Mutating a minibinder against a DUF3907 domain-containing protein

A tyrosine stands out on the surface of this target, a DUF3907 domain-containing protein. Its broad aromatic ring offers side chains something to lean on, and the 67-residue minibinder described here started out nestled against it. All structures were computed, and every effect on binding was judged from a model's assessment of the interface, not measured.

Target sequence: MAHMNVKAQVDQAGVFLSKVATEMNGFLNEATLSSMKRLNPEAEAYYCDILNTLRKLAVYSEDAAAVCRKISQQQTFPQQAAQQTLHRIYHQCIEEFFTPKKDTWYEDSRSAYTGKNSIVFHHEVSAEIKRLFSSLEKDFLVMREELEYTTSHQQMKMV

Starting binder: SDDEPLTVEQFLDELDRIFPEPTHRSKAAKRAVQRAGRKVFEAGRSVTRGEMLRMVRAAKKRFGLPQ

Co-folded model of the target and the binder:
């Protein structure tokens, strides 16, 4: 498998993070707890947790996209800072999307085989949430595959 | 035998047994073997146990897991 160099990975991550931030903020600007509660009024706390997890990811993605741009603009490419940034993106954005610490949703353990939607919600969610995840999931899958190789090798070197 | 073909269910059950840990490295290795097997099954072929174990060994090496 051919692997992108670290500079190319930072550039790709920056584009990816900008898209994530744009789409999550677009959803969050339109989302209301009232509309989500109509699906299952007893799951209000769950819908709050979904919104909070998405807000956290959107803020992280905005900030990390800016860091990626700053790294890409350096006259001398800062290899170590770039690798550390990609490591943080992998664990704090990508893995948080697939396996949020609050278990707001989870990843199907066999989704890499089925090639179908990876994300499983604990309660019924709105069509808007389903569309958001459908629009982003492939980008998250691609970025995870790209960075998990680099991150694994970087961790072995830094031990 | 290592030459006997696995069903899809057997293949997936074995991977869950081999990669039970919730760590990022273990999950990444499991996904890599799942993708490799999917390509074989989608091509209308079977994966033997020997072939699965070779995929597992390669994934463990790739992601720095103990054999």

That tyrosine is Y113. The binder's first helix met it and nearby R110, the second stretched from target H91 and E95 to Y113 and the acidic pair E145 and E148, and the third rested on E148 and Y149. Each candidate was made from the best design so far, called the parent sequence, and all mutations were in the binder.

The first candidate, D16->S, replaced a first-helix aspartate that formed a salt bridge with target R110. With this mutation, recognition of the target was predicted to deteriorate. The serine made no lasting contact, probably because a short, neutral side chain could not hold the arginine. The parent sequence stayed.

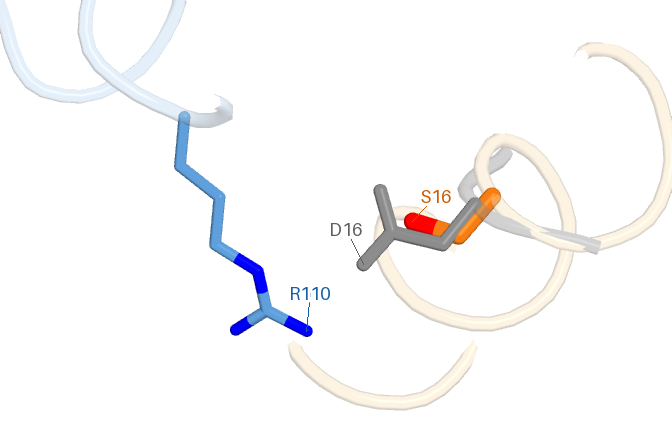
D16->S near target R110, with the old side chain in gray, the new one in orange and target residues in blue. In every panel, a dashed line is a polar contact in that particular model; the description keeps to bonds found in a majority of the models.

V8->W enlarged a first-helix valine that sat against target Y113. The model rated it an affinity-reducing change. The tryptophan found no steady partner, and binder Q34 stopped leaning on R110 and Y113, suggesting that the extra bulk disturbed the fit around the ring.

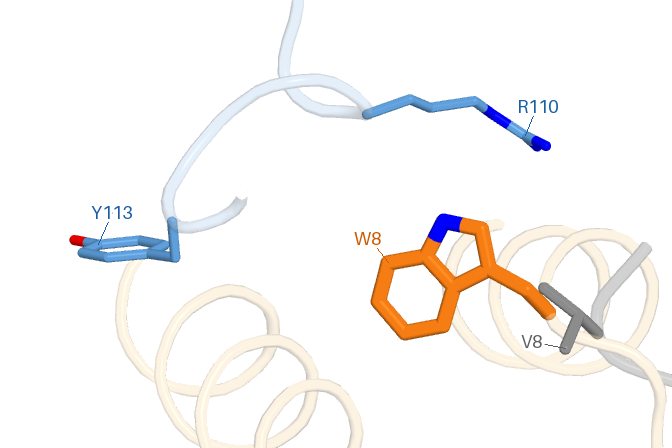
V8->W with target R110 and Y113.

L12->E/R35->L changed a first-helix leucine touching target R110 and Y113, and a second-helix arginine bridging to E145 and E148. The computed verdict was that this greatly weakened binding. The binder could no longer be placed reliably. Lost salt bridges or a new charge beside the ring could each have been responsible.

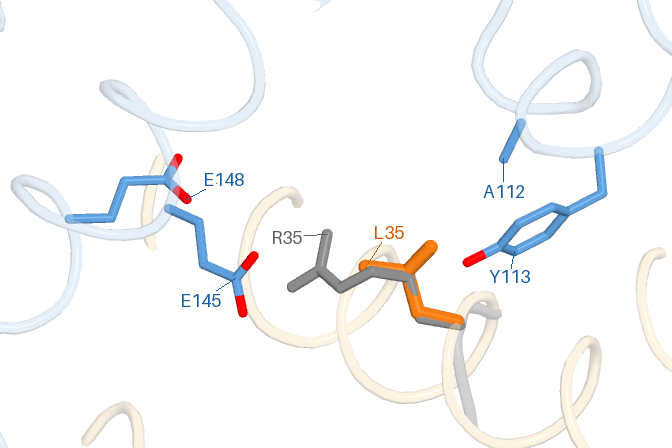
R35->L with target A112, Y113, E145 and E148.

E9->D/G64->W altered positions in the first and third helices, neither in regular contact with the target. In predicted binding, this candidate outperformed the parent sequence. W64 lay against target S152, H153 and M156, while binder R25 and A28 gained contacts with S152 and E148, respectively. D9 remained unengaged, so added packing is a plausible explanation, although neither mutation was tested alone. Both were carried forward.

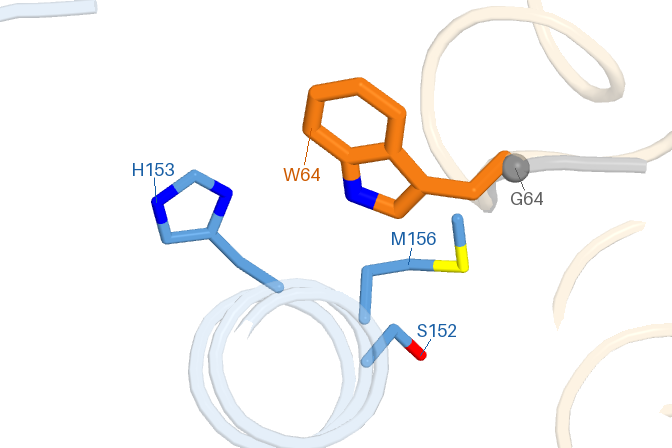
G64->W with target S152, H153 and M156.

G37->K/R38->N changed second-helix neighbors: the glycine grazed target Y113, while the arginine lay against it and hydrogen-bonded to its backbone. The expected effect was much weaker binding. No dependable arrangement of the complex emerged. Lysine may have crowded the tyrosine, or asparagine may have been too short to replace arginine.

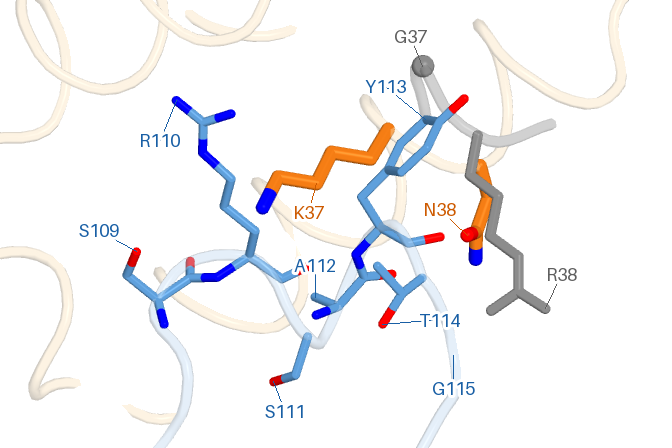
G37->K/R38->N laid onto the earlier design's pose, with target S109 through G115.

K27->R/R31->T also fell in the second helix. K27 had hydrogen-bonded to target T99 in the starting design, and R31 touched A112 and R144 and formed a salt bridge with E148. With both mutations, modelled recognition declined. The binder shifted, with R27 meeting target D103 and Y106, and T31 meeting E107. Losing the bridge to E148 may have freed it to slide.

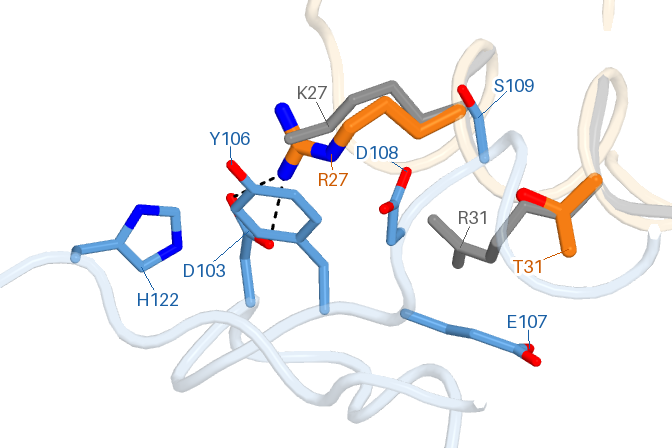
K27->R/R31->T with the old binder laid onto the new pose, near target D103, Y106 and E107.

D13->E/R25->H lengthened a first-helix aspartate paired with target R110 and replaced a second-helix arginine resting on S152. This was computed to reduce affinity. H25 hydrogen-bonded to target Q155, but E13 only brushed R110, and binder W64 lost touch with H153. Keeping the negative charge was apparently not enough to keep the salt bridge.

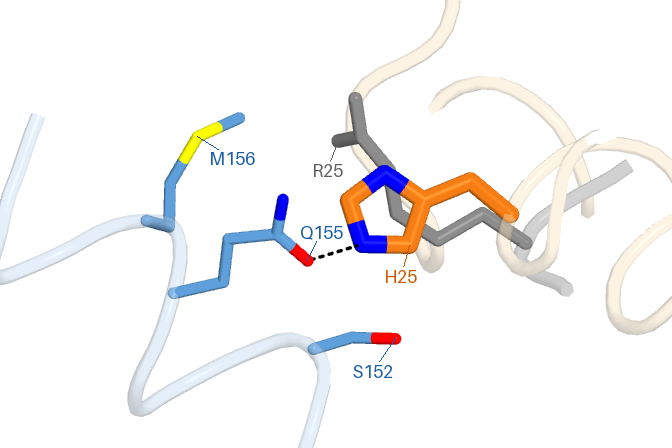
R25->H with target S152, Q155 and M156.

D13->G/W64->Y removed that same aspartate along with the tryptophan covering target S152, H153 and M156. The prediction was that binding weakened. G13 hardly reached R110, Y64 made no persistent contact, and binder R25 left S152. Either smaller residue could have accounted for the loss.

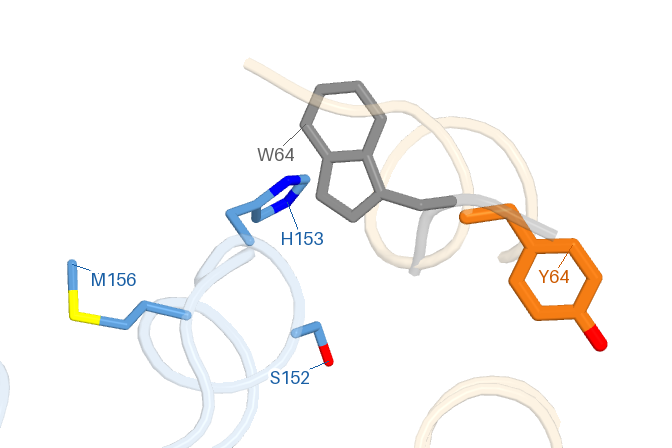
W64->Y with target S152, H153 and M156.

V8->T/R31->D made the valine beside target Y113 polar and reversed the charge facing E148. Its modelled binding fell far below that of the parent sequence. T8 lost the tyrosine, and the binder moved, leaving D31 hydrogen-bonded to target S109 but close to the like-charged E107. Both candidates lacking R31 had now shifted, suggesting that this arginine helped position the binder, though each carried another mutation.

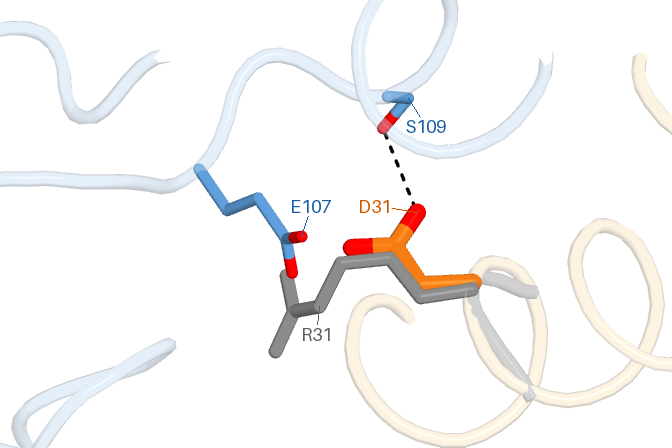
R31->D with the old binder laid onto the new pose, near target E107 and S109.

Q34->L replaced a second-helix glutamine that hydrogen-bonded to the backbone of target S109 and touched R110, A112 and Y113. Binding was expected to be about as strong as before. Leucine kept the packing without the hydrogen bond, so its greasier surface perhaps made up the difference. The parent sequence retained Q34.

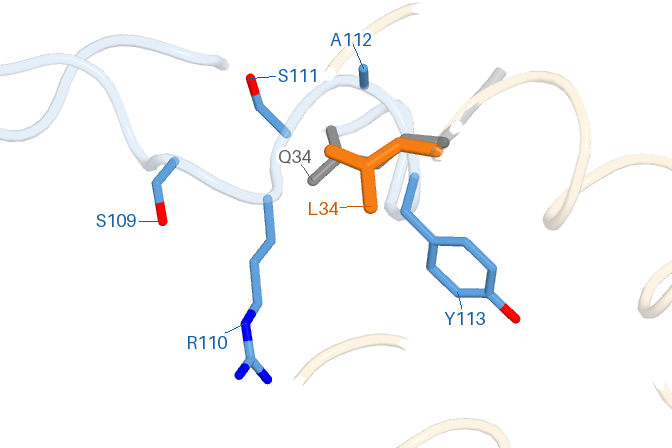
Q34->L with target S109 through Y113.

D13->E/R25->Y revisited the binder residues facing target R110 and S152. With these in place, recognition was predicted to worsen. Y25 settled among target Y90, H91, T151, S152 and Q155, hydrogen-bonding to H91 and T151. However, E13 again scarcely met R110, and binder H24 lost its contact with Y90. Those losses may have outweighed the new interactions.

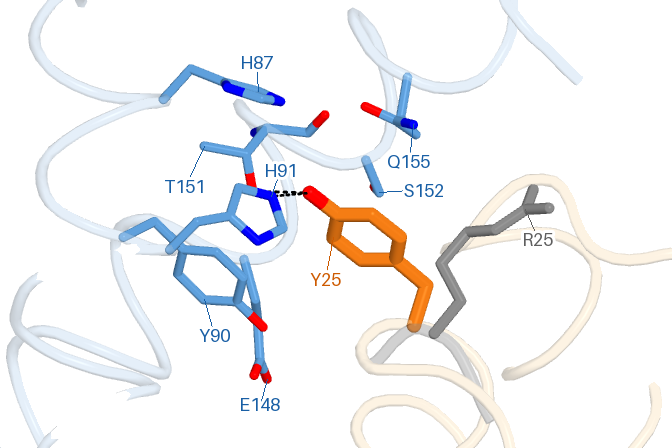
R25->Y with target Y90, H91, T151, S152 and Q155.

L12->H/K30->R changed the leucine against target R110 and Y113 and a second-helix lysine that skimmed S109. The model judged the pair affinity-enhancing. H12 kept the leucine's partners, and R30 hydrogen-bonded to the S109 backbone. Binder D9 took over the R110 salt bridge from D13 and D16, while binder F11 reached Y113 and R38 reached T114. The gain may have come from this broader resettling, and both mutations joined the parent sequence.

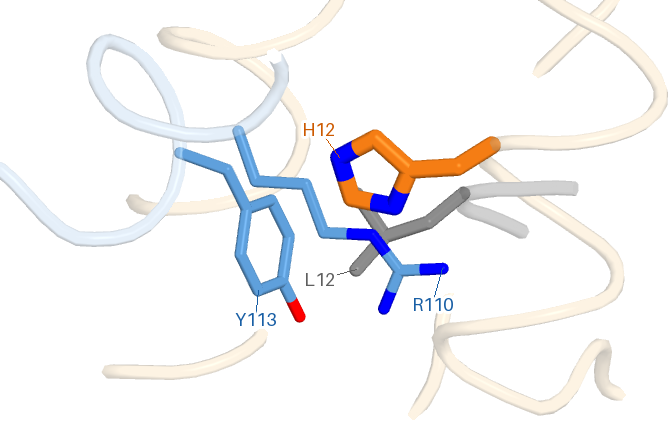
L12->H with target R110 and Y113.

R38->Q replaced the arginine now lying across target Y113 and T114. The calculation said that this sharply weakened binding. Glutamine touched the same residues, so its own contacts did not explain the drop. Elsewhere, binder F11, R25 and R31 lost packing while D13 and D16 regained their bridges, hinting that arginine's length or charge supported the wider arrangement.

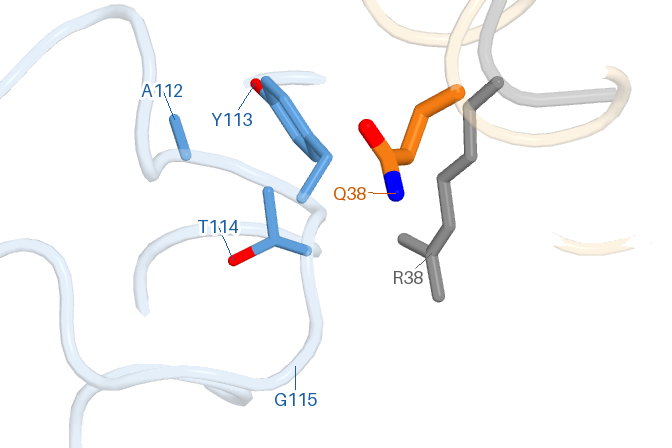
R38->Q with target A112, Y113, T114 and G115.

Q34->N/R35->K shortened the glutamine at target S109, A112 and Y113 and exchanged the arginine at E145 and E148 for another positive residue. Predicted binding trailed the parent sequence by a wide margin, and the model could not settle on a placement. Both swaps were chemically conservative, so reach or hydrogen-bond geometry probably mattered at one or both positions.

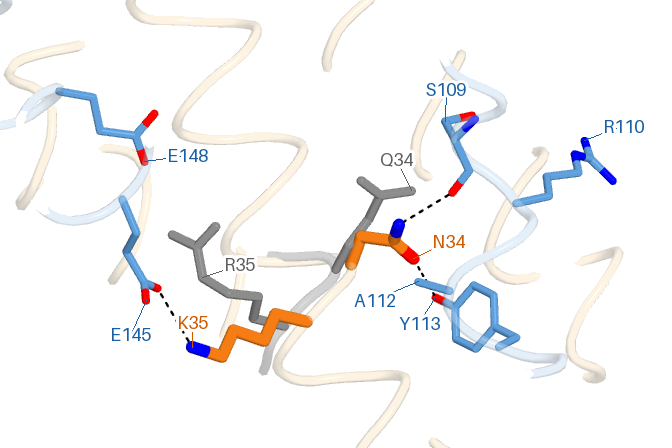
Q34->N/R35->K with target S109, A112, Y113, E145 and E148.

F41->R replaced a second-helix phenylalanine resting on target Y113. The expected effect was stronger binding. Arginine still lay against the tyrosine and added hydrogen bonds to the backbone of Y113 and T114, although binder R38 gave up T114. Its long stem likely preserved the packing while its tip bonded in a way phenylalanine cannot. This candidate became the parent sequence.

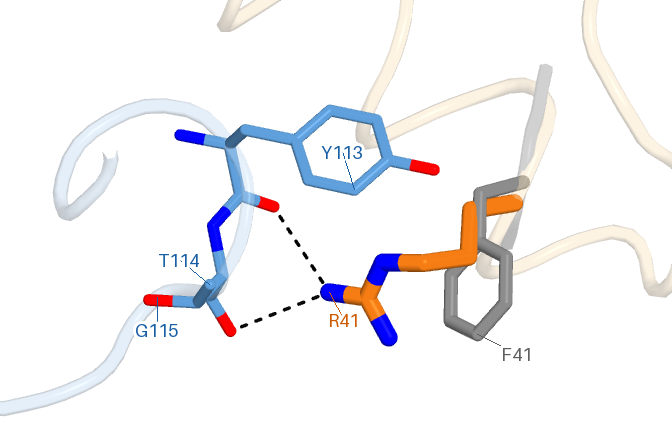
F41->R with target Y113, T114 and G115.

R35->Y/G37->R replaced the arginine bridging target E145 and E148 and the glycine at the edge of Y113. With both changed, computed recognition deteriorated severely, and no trustworthy complex was found. Tyrosine cannot form those salt bridges, and arginine may not have fitted where glycine sat. Neither mutation was kept.

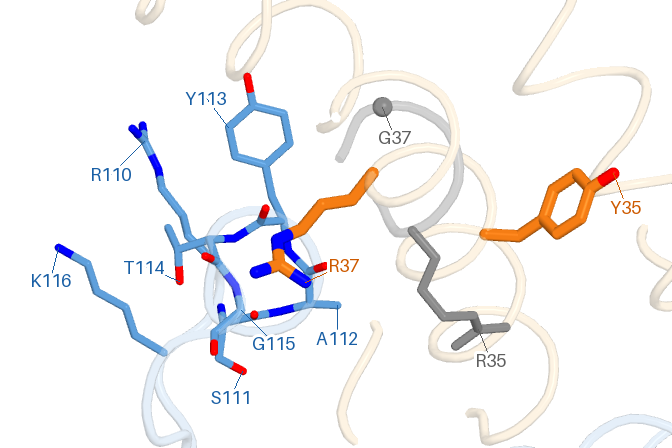
R35->Y/G37->R laid onto the earlier design's pose, with target R110 through K116.

The best design overall carried E9->D/L12->H/K30->R/F41->R/G64->W. It was predicted to bind far better than the start, with a confidently modelled interface.

Final binder: SDDEPLTVDQFHDELDRIFPEPTHRSKAARRAVQRAGRKVREAGRSVTRGEMLRMVRAAKKRFWLPQ

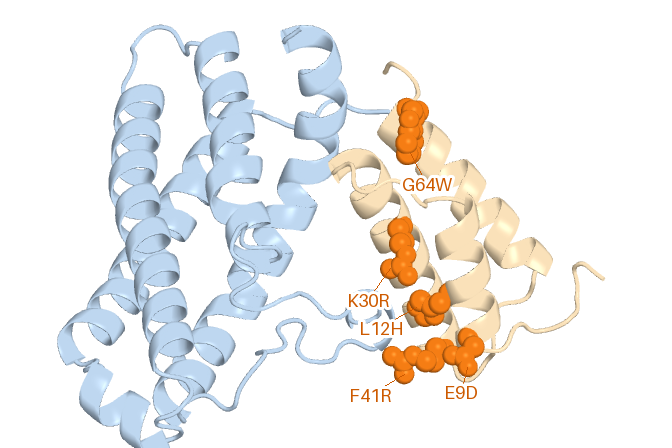
The whole final complex, with the target in pale blue, the binder in pale orange and side chains that differ from the start as orange spheres.

The predictions favored a binder that surrounded target Y113 and hydrogen-bonded to the nearby backbone. On the binder, that meant a compact valine at 8, rings at 11 and 12, and long arginines at 30, 38 and 41, with single mutations supporting the choices at 38 and 41. Position 34 accepted glutamine or leucine. Arginines at 31 and 35 suited the target's E145 and E148 patch, and a first-helix aspartate, ultimately D9, paired with target R110. Binder H24, R25, R62 and F63 extended the interface toward target Y90, Y149 and S152. W64 arrived with a predicted gain but had no steady contact in the final model, leaving its role uncertain.

The predictions disfavored bulk at binder position 8, shorter neutral residues at 38, and removing an aspartate while it held target R110. Replacing R31 or R35, or putting a long side chain at G37, also looked risky, though that evidence came only from paired mutations.